Q: The target is a DUF4186 domain-containing protein from Actinomycetes.

Target sequence: MPDPAEIDDRIDRATARPFGRRFHLRGRERATAELRGQQTMRAHAAEIIAERLAPAEPRNDGRQTPYRNHPVFVAQHATATCCRNCLETWHGIAKGHRLDRGERAYVVEVIGRWIDRGLETSTAGRTRGAPPRAGREGGPEGGG

Starting minibinder: MTDEEIPEVFFELEQSADDLAEMERRAEELERNVDSGLLAGLDPDQRRDFYERLRDRVDNFGVAERWAQR

Backbone model:
Amino acid sequence: MPDPAEIDDRIDRATARPFGRRFHLRGRERATAELRGQQTMRAHAAEIIAERLAPAEPRNDGRQTPYRNHPVFVAQHATATCCRNCLETWHGIAKGHRLDRGERAYVVEVIGRWIDRGLETSTAGRTRGAPPRAGREGGPEGGG
Amino acid sequence: MTDEEIPEVFFELEQSADDLAEMERRAEELERNVDSGLLAGLDPDQRRDFYERLRDRVDNFGVAERWAQR
């Protein structure tokens, strides 16, 4: 596990990507994270990552991570943990093997830290229930 | 990187739908209009890939709804 400062730096770099900048903890996804709590979000992340990202060759890799409806999936796009190509490019985790326990724990920590950071800040003037509309800049070319 | 390759239409579709029923309805509408506008001129292989990706987006939308309810 990299130290917290390195994890934060990787999150900052991933969220600065054109596509990553389109994803924020807002609207109904923020409401879910607030209602269910940070511990539940990390528990869901552990299950989601183990099932959907950890396989050596995930089914429909790069096309399987939803854009909406659950904070973990939004976090995956924001942090470049949405597919194995993104993990390799932005997190240095090679493709071609099933993610081991340490690698899965790292990805869950990245996702959980992004959600935690989002919960610590108010959205632009709206702190309850407003659905965000994702921007259109950087669409498909943004990565992850 | 595959999300980078997804056409902007899929991103906008998933961002705009409020629930799975609406996602299904919008996907069906898009399928009916595949020969017009942005989608005109696709060859058979490109059309098949478009339909496969659209189905994936609908299925994944439903997966995310289910996780949010757990």

A: Every effect on binding described here, like every structure, is predicted by computation rather than measured.

Q: What does the binder's E14->H + F61->H do in round one?

A: It comes out far behind in the prediction. E14, in the first helix, lies against target Y67 and hydrogen-bonds to its backbone, while F61, in the third helix, rests on target N69. With the histidines there is no reliable binding pose, so neither replacement can be singled out.

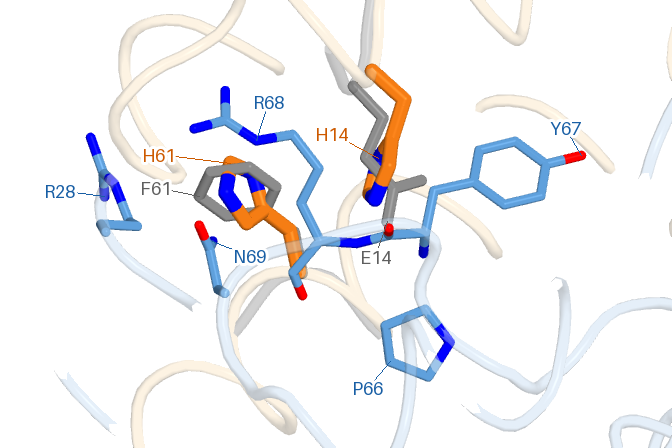
E14->H + F61->H near target R28, Y67 and N69, with old side chains gray, new ones orange and target residues blue. Only one of the repeated predictions is pictured each time, with dashes for its possible hydrogen bonds; the text follows the consensus of the predictions, so the two can differ.

Q: And E14->Q + E65->D?

A: Computed binding goes down sharply. Q14 preserves glutamate's contacts with target Y67, but the shorter D65, in the third helix, only grazes target N69. The binder's N60 also loses its hydrogen bond to target R52. Lost reach at 65 or lost charge at 14 could contribute.

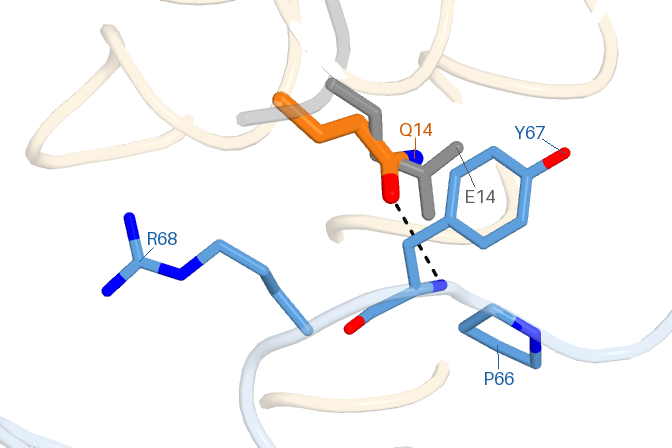
E14->Q beside target P66, Y67 and R68.

Q: What about E14->D + E65->Y?

A: This pair is expected to hurt. D14 keeps the charge but, perhaps because it is shorter, loses the hydrogen bond to target Y67's backbone, while its own backbone bonds to target R68. Y65 just brushes target R28 and N69. The pose moves, and binder N60 again lets go of target R52.

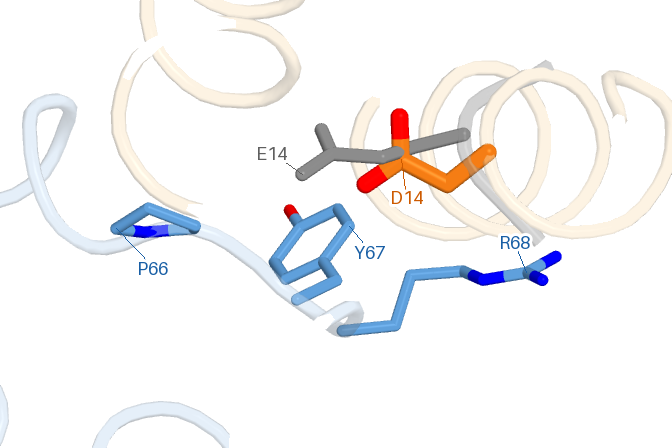
E14->D beside target P66, Y67 and R68.

Q: How does E4->V + Q15->W fare?

A: It is far inferior by the score. Both sit in the first helix, where E4 has no lasting target contact and Q15 lies against target R68, bonding to it through the backbone. Tryptophan may fit this polar spot poorly, but the pose is too uncertain to tell.

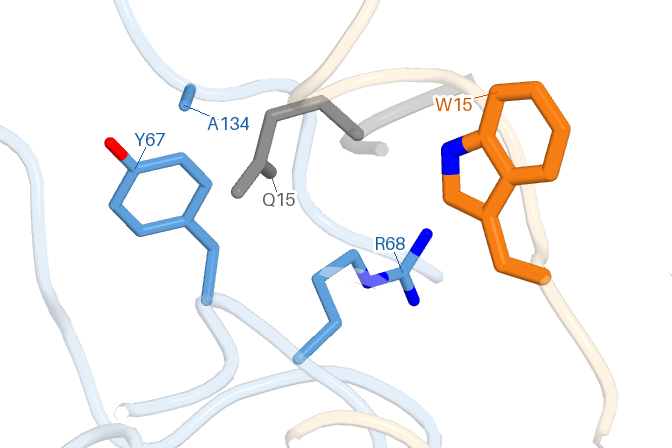
Q15->W, laid onto the earlier design's pose, near target Y67, R68 and A134.

Q: What happens with E4->M + A68->M?

A: They are predicted to weaken binding. Position 4 stays off the interface. M68, late in the third helix, keeps alanine's backbone bond to target R36 and adds contact with target N69 and H70. However, binder F61 loses its backbone bond to target N69, and binder N60 its bond to target R52. The extra bulk may unsettle the helix.

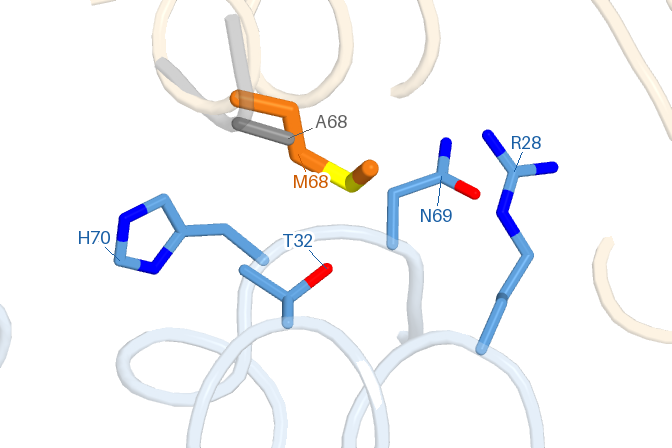
A68->M among target R28, T32, N69 and H70.

Q: And I6->S + A68->V?

A: Computed binding falls steeply, and no dependable pose emerges. I6, in the first helix, only skims target Y67 and P140. Serine removes hydrophobic surface there, and valine suits helices less well than alanine, but either explanation is conjecture.

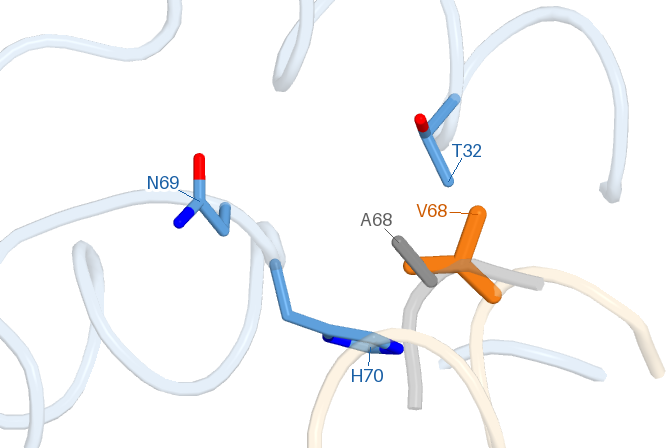
A68->V near target T32, N69 and H70.

Q: What does E5->D + Q15->L give?

A: The design comes out well behind in the prediction. E5, in the first helix, has no consistent target contact, and leucine takes away the polar side chain beside target R68. As with tryptophan at 15, the pose is unreliable, which hints at a preference for glutamine without isolating it.

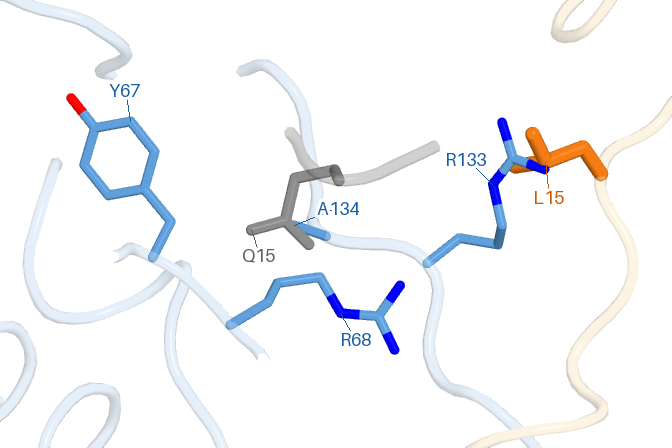
Q15->L, laid onto the earlier design's pose, near target Y67, R68, R133 and A134.

Q: How about E8->N + F11->Y?

A: These are predicted to strengthen binding, and they form the best design so far. In the first helix, N8 trades a salt bridge with target R22 for a hydrogen bond. Y11 nestles against target F19, R22, F23 and Y67, as phenylalanine does, though it leaves A134. The pose shifts, and the contacts alone don't explain the gain.

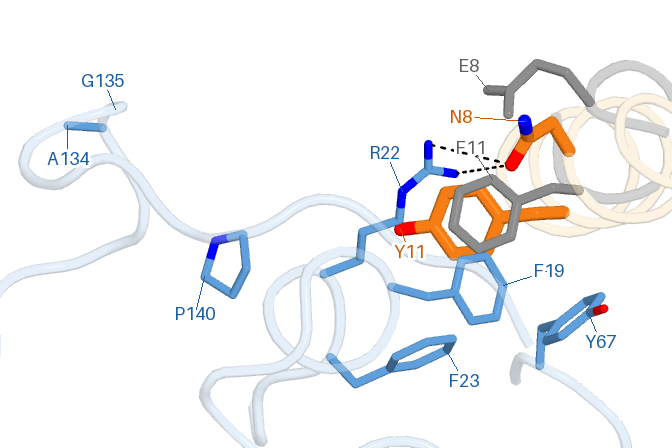
F11->Y + E8->N by target F19, R22, F23 and Y67.

Q: What does P7->R + F61->Y do on that background?

A: Computed binding goes up, so both join the best design so far. In the first helix, P7 hardly reaches target Y67, whereas R7 lies against target F19. Y61 keeps its hold on target N69 and adds a hydrogen bond to target R28, presumably through its hydroxyl, although binder D18 loses a salt bridge to that arginine. Either replacement could supply the benefit.

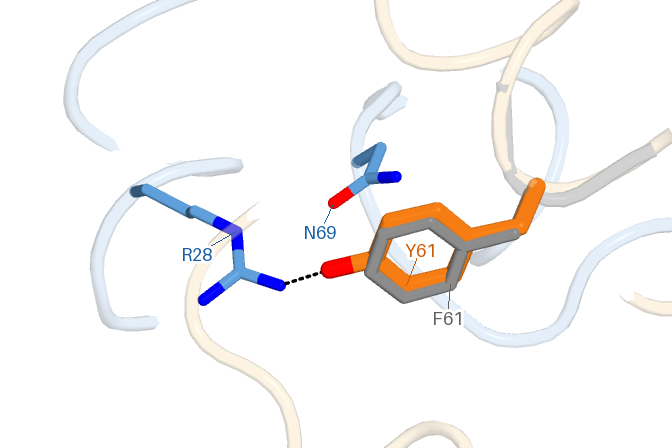
F61->Y beside target R28 and N69.

Q: And Y11->H + R53->Q?

A: That is expected to hurt badly. Q53, in the third helix, still touches target R63 and removes a like-charge pairing. But H11 has no lasting contact with the patch around target F19 and F23, the pose shifts, and binder E14 and N60 lose their bonds to target Y67 and R52. Histidine is probably too polar for this largely aromatic surface.

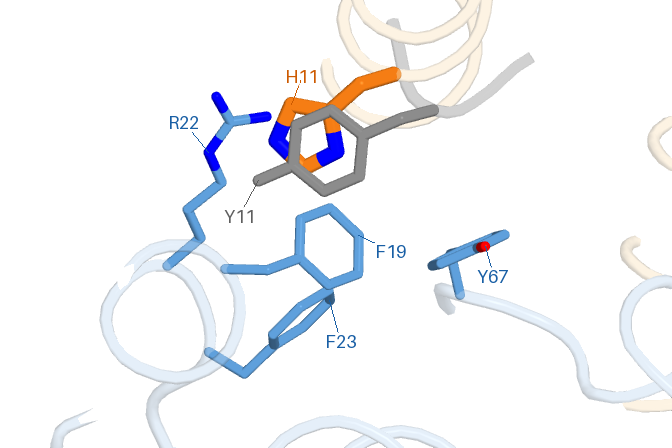
Y11->H near target F19, R22, F23 and Y67.

Q: What comes of D18->R + R57->Q?

A: Computed binding stays about level, and the pair is not kept. Position 18, in the loop after the first helix, only grazes target R28 with either charge. Q57, in the third helix, gives up arginine's bonds to the backbone of target R63 and T65, and most of its contact with Y67. New contacts from binder E14 to target P66 and R68 may compensate.

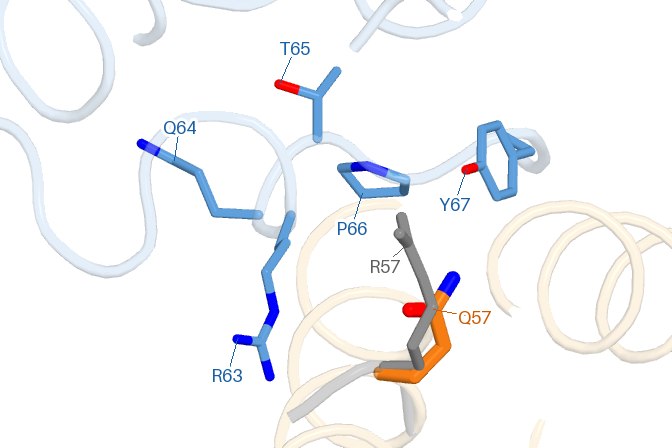
R57->Q along target R63, T65 and Y67.

Q: How does Y11->F + W67->L compare?

A: It is roughly equal by the score, so the best design so far stands. F11 touches the same target residues as tyrosine, suggesting the hydroxyl is dispensable. L67, in the third helix, retains target H44, I48 and H70 but loses E47 and F73. A smaller hydrophobic side chain apparently suffices.

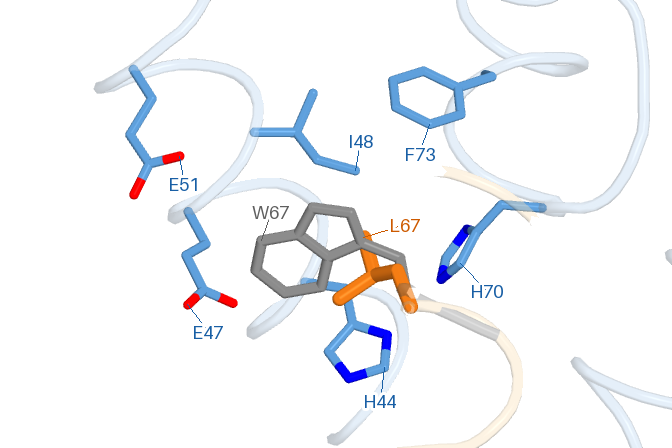
W67->L among target H44, E47, I48, H70 and F73.

Q: And Y11->L + D56->I?

A: The prediction shows little change, and neither is adopted. L11 covers the same patch, so hydrophobic bulk seems to matter more than a ring. In the third helix, I56 exchanges aspartate's hydrogen bond to target N60 for close contact with target N60 and R63.

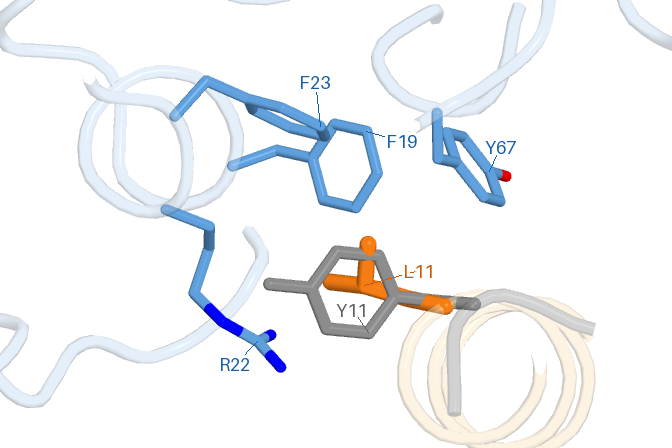
Y11->L against target F19, R22, F23 and Y67.

Q: What about D18->G + D49->L?

A: They are expected neither to help nor to hurt much, and are left out. G18 bonds to target R28 through its backbone. L49, in the third helix, forfeits aspartate's salt bridge with target R63, so that bridge appears either minor or offset by the new bond.

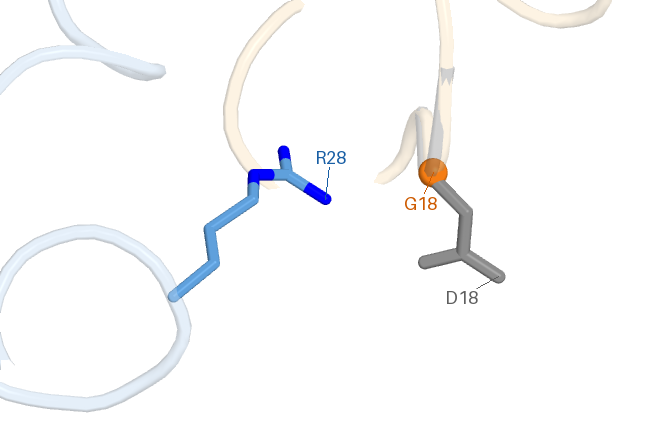
D18->G next to target R28.

Q: What does R53->E + A64->N do?

A: Computed binding goes down. E53 removes the like charge beside target R63 but forms no salt bridge. A64, in the third helix, fits against target P66 and F73; asparagine bonds to target R52 but loses P66. Binder Q15 also loses its side-chain hold on target R68, and binder A17 its backbone bond to target R28. A larger polar residue may sit awkwardly at 64.

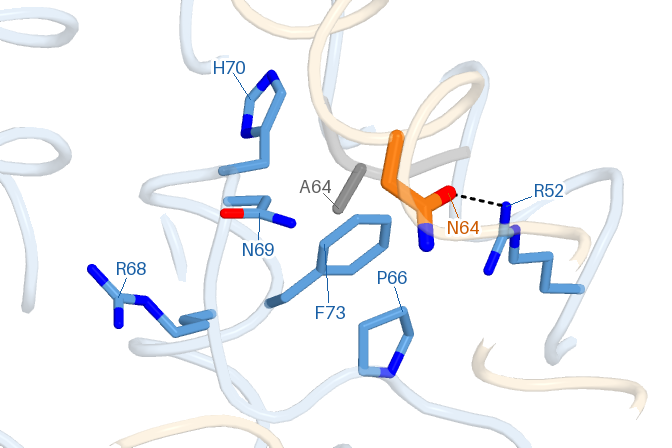
A64->N among target R52, P66 and F73.

Q: And E65->H + A68->T?

A: The variant is inferior by the score. H65 loses glutamate's faint contact with target N69, while T68 keeps the backbone bond to target R36. Despite new bonds to target R22, binder Q15 and A17 again lose their holds on target R68 and R28. The local contacts explain little, though threonine, like methionine and valine, is bulkier than alanine.

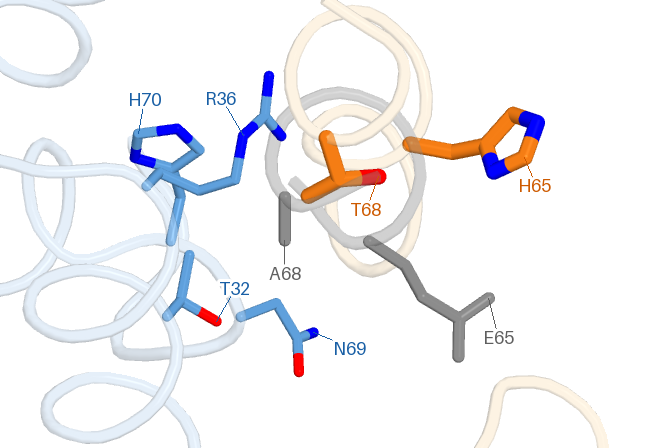
A68->T + E65->H near target T32, R36, N69 and H70.

Q: How does A17->I + R57->L turn out?

A: It is predicted to weaken binding greatly. I17, in the loop, loses the backbone bond to target R28, and L57 leaves target R63, T65 and Y67. Binder Y61 also loses its bonds to target R28 and N69. Since Q57 gives up arginine's bonds with little net cost, the trouble may be leucine's nonpolar character or isoleucine's bulk.

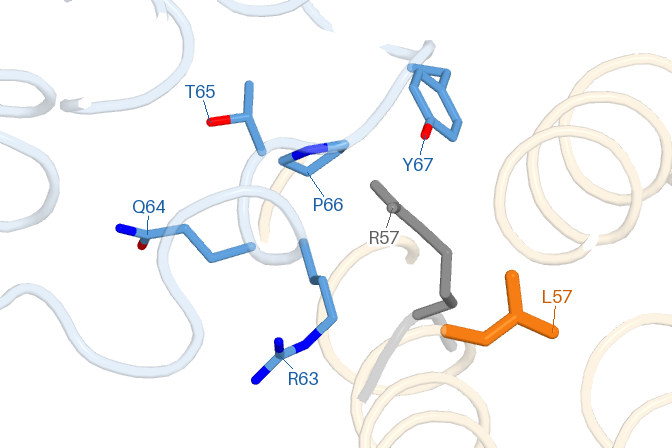
R57->L along target R63, T65 and Y67.

Q: What about Y61->R + A64->R?

A: Computed binding drops heavily. R61 abandons target R28 and N69. R64 touches target P66 and N69 but leaves F73 and brings positive charge close to target R68, and binder N60 loses target R52. Repulsion on this arginine-rich face is a plausible cause.

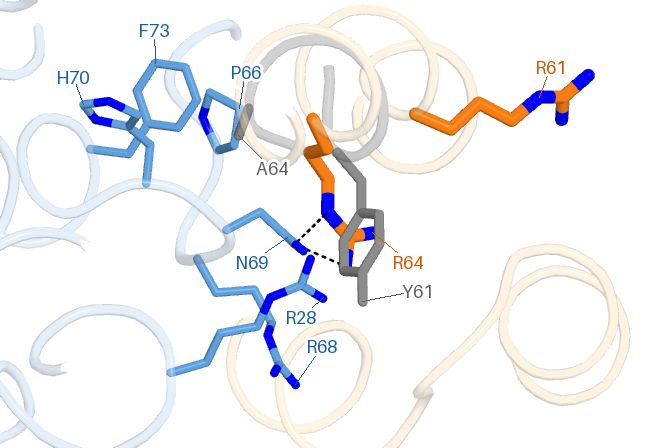
A64->R + Y61->R among target R28, P66, R68, N69 and F73.

Q: Which design is best overall?

A: The one from round nine, carrying P7->R + E8->N + F11->Y + F61->Y. It comes out far ahead of the start in the prediction, with a confidently modelled interface.

Final sequence: MTDEEIRNVFYELEQSADDLAEMERRAEELERNVDSGLLAGLDPDQRRDFYERLRDRVDNYGVAERWAQR

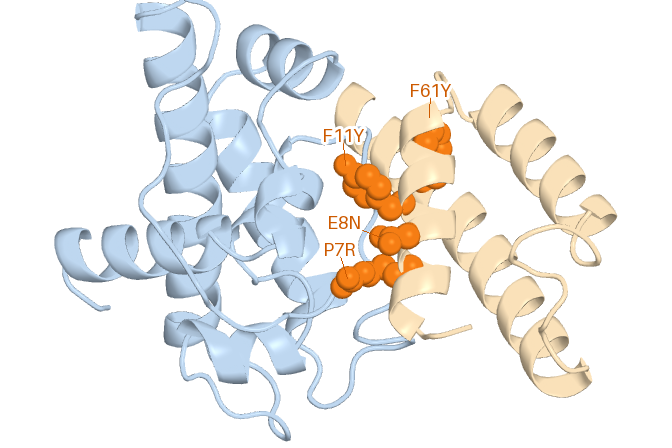
The final complex, with the target pale blue, the binder pale orange and side chains that differ from the start as orange spheres.

Q: What does this target want from a binder?

A: With replacements always paired, the lessons are inferences. The predictions favor a sizeable hydrophobic residue at binder position 11, whether tyrosine, phenylalanine or leucine, against target F19, F23 and Y67, with R7 and N8 alongside. They also favor tyrosine at 61, linking target R28 and N69, and tryptophan or leucine at 67, against target H44, I48 and H70.

Polar side chains suit the target's loop: binder E14 at target Y67, Q15 at target R68, and binder N60 at target Q64 and the nearby R52. Alanine is favored at binder positions 17, 64 and 68, and glutamate at 65, while 18, 49 and 56 look tolerant. The predictions argue against histidine at 11, hydrophobic residues at 15, added bulk at 64 or 68, and arginines at 61 and 64, facing the target's own positive charges.